Scientist: Which surface of the target does this minibinder cover? The target is a HicA-family addiction module toxin from a Nitrososphaeria archaeon.

Target sequence: MSRLPNLSARDVAKRLHKLCFKKERQKGSRLTLGRSTGEKVTLPVHCDRELSRGVMKQVINLLEDRFNYTRPEAIEFLRTGRPLKIDCPLTY

Starting binder: QFKYSNLSDKEIALFYQIANPLLDLAEDMEEKNGEYKEIYREIADEIESAIEEFDRKIQEEEEQQ

Here is the predicted structure of the unmutated complex.
């Protein structure tokens, strides 16, 4: 379980939707997802090409810092789509 | 002096957290400011190139370990 998962921007966006991220902006090949509490991440969308390791590390760091996941929990969430902590605001 | 292979995961994440909003701002300024449109487009292109180079270097360094 030590390797980063091989996910596309679409895969990660689908996972983050379960944590109440939604599309805020798409310009060219850049997709920005945001949450009403201020979290944002920008993903390069190149068809179904897998995201770079740098971009995946950004996503993992977001889960660790803002959702208090450990690194294994963040990786498992990205692999399965099952959030450990559901904390969606009721209003935007 | 900047060495990609020595960056922690938090430092890598910080780069994207700074660079992507700056790119968004430059593109917003380009759309809003017709007189300065070309300058803001140039700024946006430089930021985008920096992000792409950062991606490439991080990927290459991890594949070479």

Colleague: The binder's two helices cover a target helix, around R53 to N61, and neighboring strands bearing the positively charged R25, K27 and R30. All structures and outcomes here are computed predictions, untested by experiment.

Scientist: Suppose I say Y16L+D55L in the binder would impair recognition of the target. True?

Colleague: True, as predicted. Y16 lies against target G54, V55 and Q58, and D55 against target S52. The mutant has no reliable pose, so I can only infer that leucines replace the ring and the acid poorly.

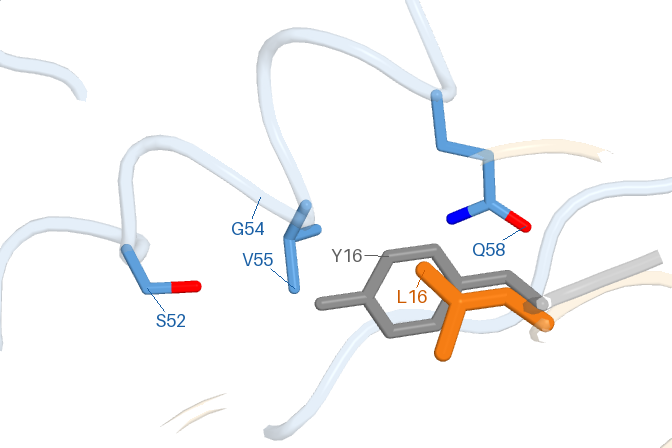
Y16L near target G54, V55 and Q58, with the old side chain gray, the new orange and target residues blue. The close-ups each come from a single predicted structure, whose polar contacts are dashed; some don't hold up in repeat predictions, and the text doesn't count them.

Scientist: Is Y16L+D55H an improvement or a regression?

Colleague: A large predicted regression, again without a trustworthy pose. Both mutants share L16, so histidine appears even less suitable than leucine beside target S52.

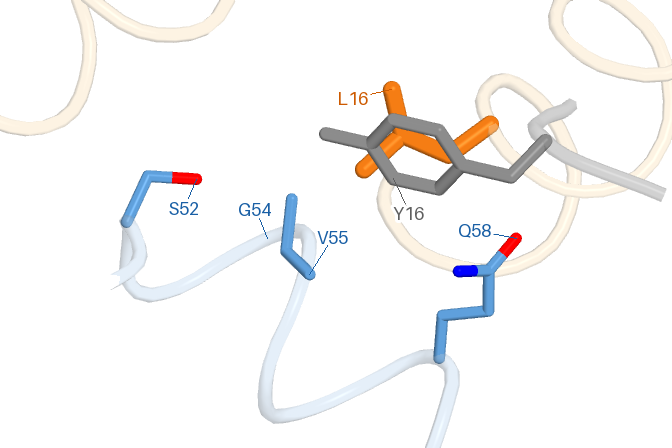
Y16L near target S52, G54, V55 and Q58.

Scientist: After E27L+E62Q, how well does it bind?

Colleague: Probably far less well, and its placement becomes uncertain. E27 forms salt bridges with target R25 and R30, and E62 with target R53 and K57. Neutral replacements plausibly weaken both ends of the interface.

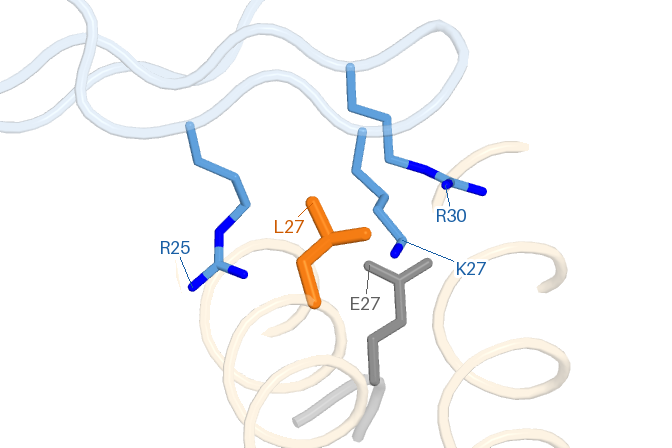
E27L near target R25, K27 and R30.

Scientist: What happens with Y16R+D28N?

Colleague: Predicted binding gets much weaker, with no dependable pose. Arginine brings positive charge toward an already positive surface, while asparagine cannot keep D28's salt bridge to target R25. Either could be responsible.

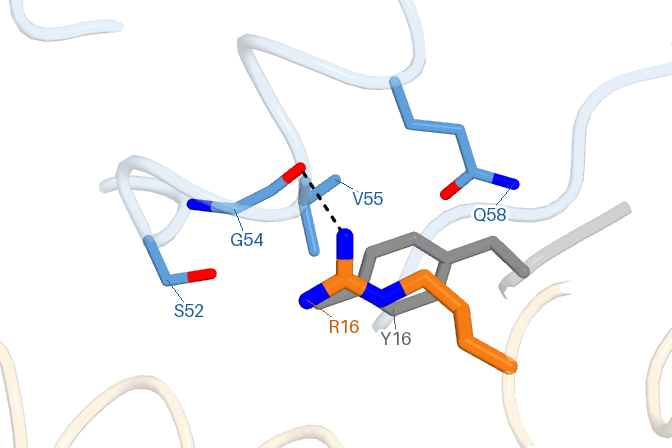
Y16R near target G54, V55 and Q58.

Scientist: Does K10T+I12K bring stronger binding?

Colleague: No, predicted binding weakens sharply, and the docking is unresolved. Threonine gives up K10's salt bridge with target D65. Lysine would put a like charge beside target K57, where I12 offers a nonpolar contact.

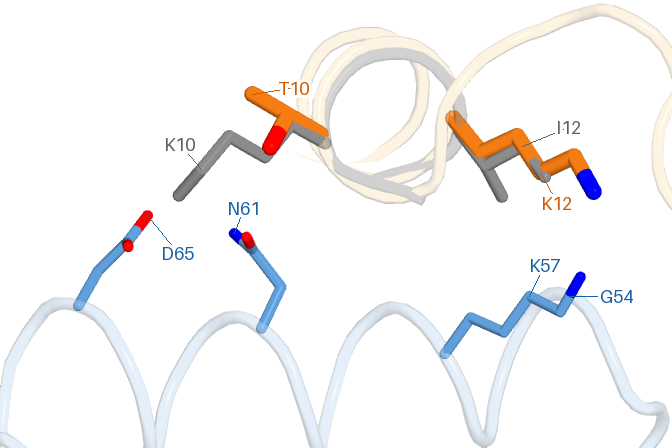
K10T+I12K laid onto the earlier design's pose, near target G54, K57, N61 and D65.

Scientist: I12T+D55V would impair recognition. True?

Colleague: True, severely, in the prediction, and no convincing pose emerges. Threonine makes the contact with target G54 and K57 smaller and more polar, while valine removes the acid beside target S52. Their effects can't be separated.

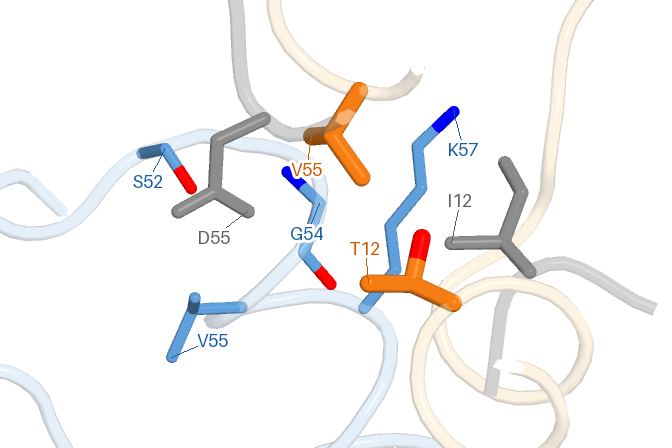
I12T+D55V laid onto the earlier design's pose, near target S52, G54 and K57.

Scientist: Is A13S+Q59D an improvement or a regression?

Colleague: A large predicted improvement, making it the incumbent, with both mutations carried forward. S13 keeps alanine's contacts with target Q58 and N61 and adds a hydrogen bond to N61. D59 retains the hydrogen bond to target R53's backbone and now touches S52; its charge may suit that positive neighborhood. Binder N20 also gains a hydrogen bond to target R30. Neither mutation alone can claim the gain.

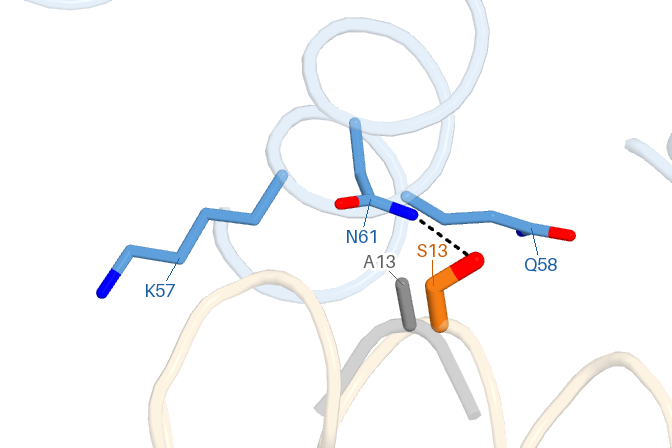
A13S near target K57, Q58 and N61.

Scientist: How well does it bind after K32E+D55V?

Colleague: Probably far less well than the incumbent, with no credible pose. K32 has no steady target contact, so suspicion falls on valine replacing the acid beside target S52, though D55V isn't isolated.

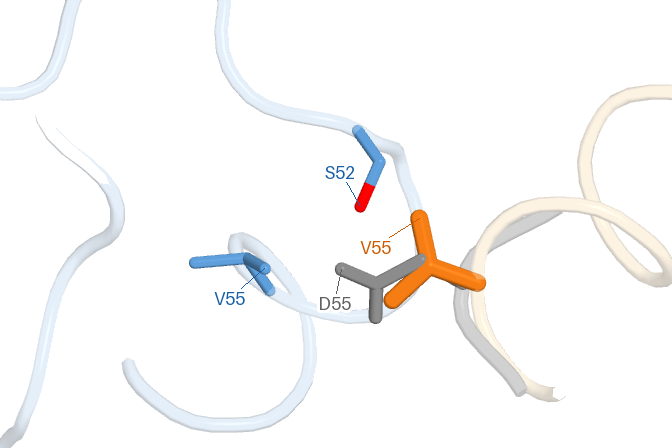
D55V near target S52 and V55.

Scientist: What happens if we go with N6A+E27D?

Colleague: Predicted binding gets much weaker. Loop position 6 has no lasting target contact either way, and the shorter D27 still touches target K27 and pairs with R30. The contacts don't explain this loss.

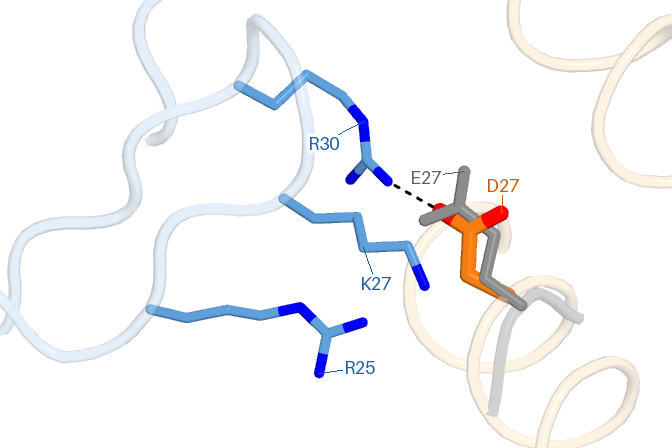
E27D near target R25, K27 and R30.

Scientist: Does D28S+D55W bind more strongly than the incumbent?

Colleague: No, it is predicted to bind far more weakly. S28 only grazes target R25, losing the salt bridge. W55 trades target S52 for T42, L43, P44, G54 and V55, but the binder shifts, and I12 leaves target G54. The bulky ring may gain contact at the expense of the overall fit.

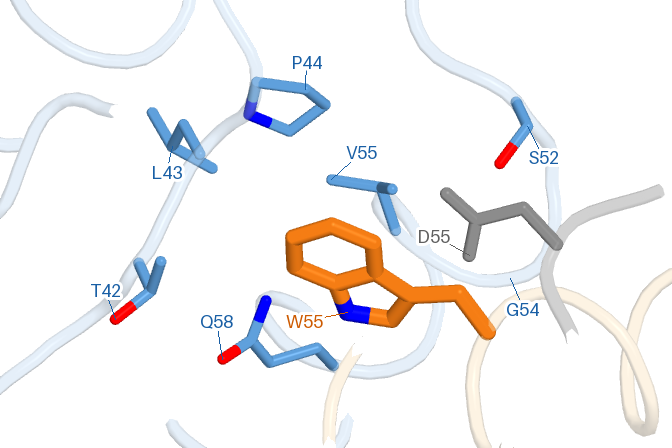
D55W near target T42, L43, P44, S52, G54 and V55.

Scientist: Y16F+D24N would impair recognition. True?

Colleague: True, the predicted impairment is large. In the incumbent, Y16 hydrogen-bonds to target V55's backbone; phenylalanine lacks the hydroxyl and loses V55 contact. N24 turns salt bridges with target R25 and R30 into hydrogen bonds. Similar shapes apparently cannot replace the hydroxyl, the charge, or both.

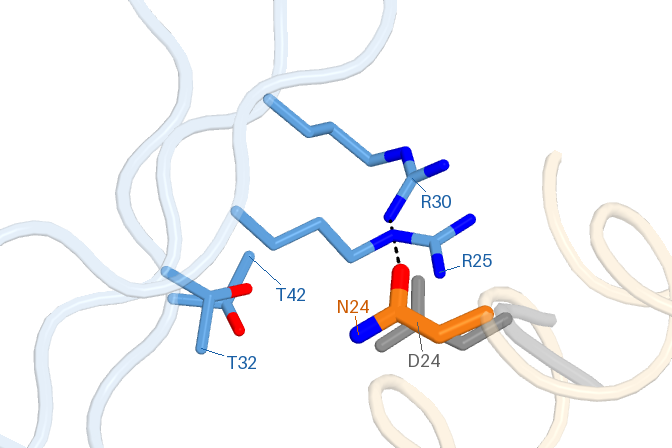
D24N near target R25, R30, T32 and T42.

Scientist: Is D24E+E62Q an improvement or a regression?

Colleague: A large predicted regression. E24 keeps its charge but hydrogen-bonds to target T32 instead of forming salt bridges with R25 and R30, suggesting that length matters too. Q62 still touches target R53 but loses the salt bridges to R53 and K57.

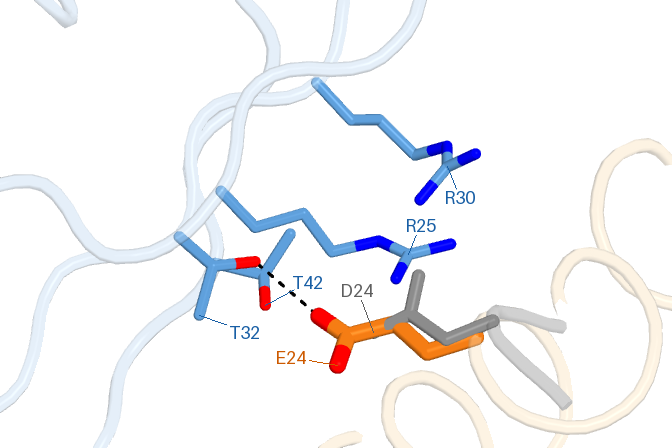
D24E near target R25, R30, T32 and T42.

Scientist: After N6A+D9F, how well does it bind?

Colleague: Probably better, so this becomes the incumbent, keeping both mutations. D9 forms a salt bridge with target R71 but sits near the like-charged target E64. F9 removes that repulsion and nestles against target L4, I60, K57 and R71. A6 makes no steady contact, so the ring is the likelier, though unproven, cause.

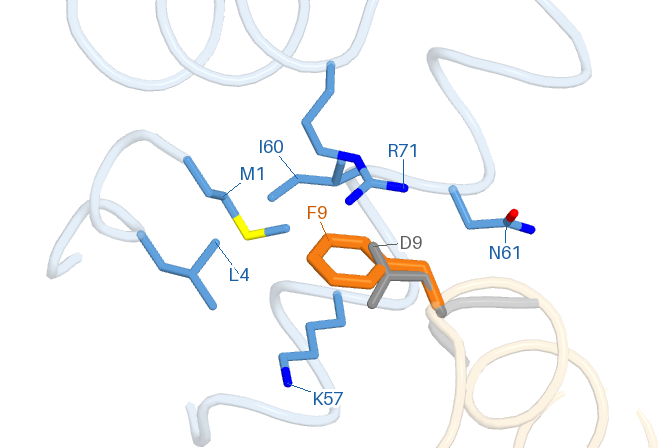
D9F near target L4, K57, I60 and R71.

Scientist: What happens with I12V+D28S?

Colleague: Predicted binding falls steeply. V12 still touches target G54 and K57, but S28 loses the salt bridge to target R25, and binder N20 loses its hydrogen bonds to target R30. The hold on the strands seems to loosen, though the smaller valine may contribute.

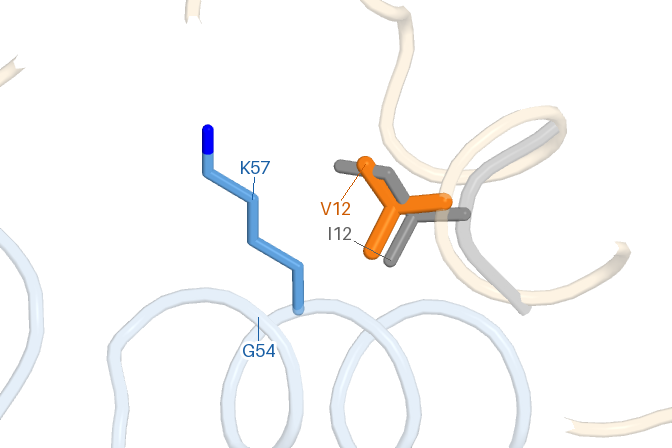
I12V near target G54 and K57.

Scientist: Does D59V+E63V bring stronger binding?

Colleague: No, expected binding weakens greatly, and the pose becomes unreliable. E63 only brushes target R53, whereas D59's side chain hydrogen-bonds to that residue's backbone, which valine's cannot. Losing negative charge there may also hurt.

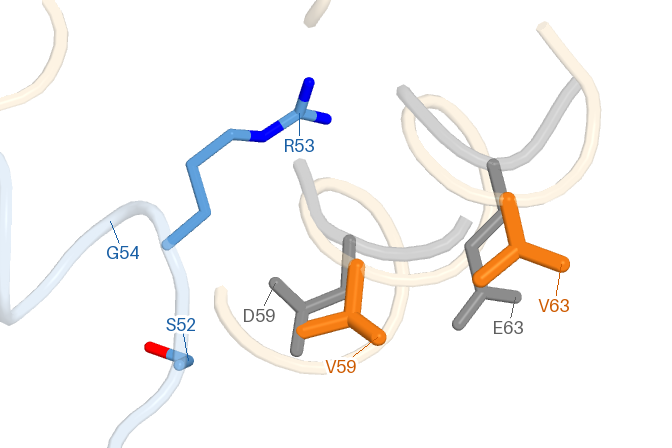
D59V+E63V near target S52, R53 and G54.

Scientist: E48Y+S49A would impair recognition. True?

Colleague: True, according to the prediction. Neither original residue steadily touches the target, nor does A49. Y48 reaches target R30 and binder E27 regains a salt bridge with target R25, but F9 loses target L4. Those mixed changes don't clearly explain the decline.

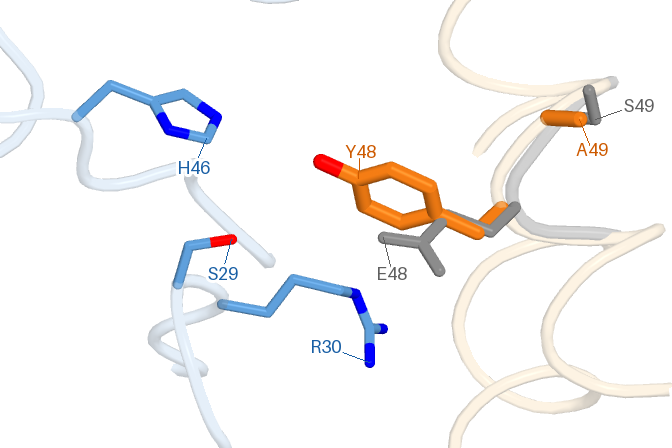
E48Y+S49A near target S29, R30 and H46.

Scientist: Is F9D+Q17K an improvement or a regression?

Colleague: A large predicted regression. D9 recovers the salt bridge with target R71, but gives up L4 and I60 and again sits near E64. K17 loses glutamine's hydrogen bonds to target Q58 and the K40 backbone, and approaches the positive target R66. Both mutations plausibly introduce repulsion.

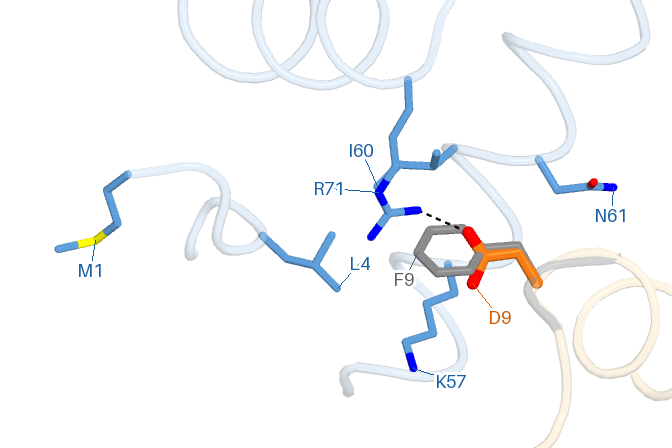
F9D near target L4, K57, I60 and R71.

Scientist: Which design comes out best?

Colleague: The one carrying N6A+D9F+A13S+Q59D, predicted to bind far better than the start, with a confidently modelled interface.

Its sequence: QFKYSALSFKEISLFYQIANPLLDLAEDMEEKNGEYKEIYREIADEIESAIEEFDRKIDEEEEQQ

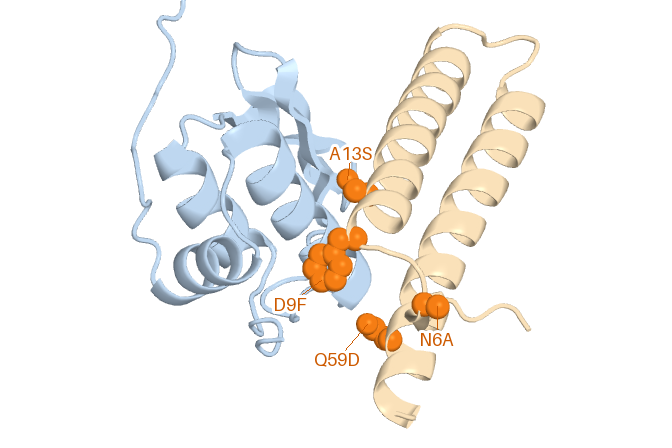
The final complex, with the target pale blue, the binder pale orange and side chains that differ from the start as orange spheres.

Scientist: So what does this target want from a binder?

Colleague: The predictions favor acids facing its positive patches: binder D24, E27, D28 and E31 toward target R25, K27 and R30, and binder D59 and E62 around target R53 and K57. Along the target helix, they favor aromatic F9, nonpolar I12, small polar S13 and Y16 with its hydroxyl. They also favor keeping the hydrogen bonds from Q17 and N20, K10 opposite target D65, and D55 beside target S52.

Since mutations come in pairs, individual preferences remain inferences. The predictions argue against neutralizing interface acids, changing their length at 24 or 27, putting nonpolar or bulky residues at 55, and adding positive charge at 12, 16 or 17.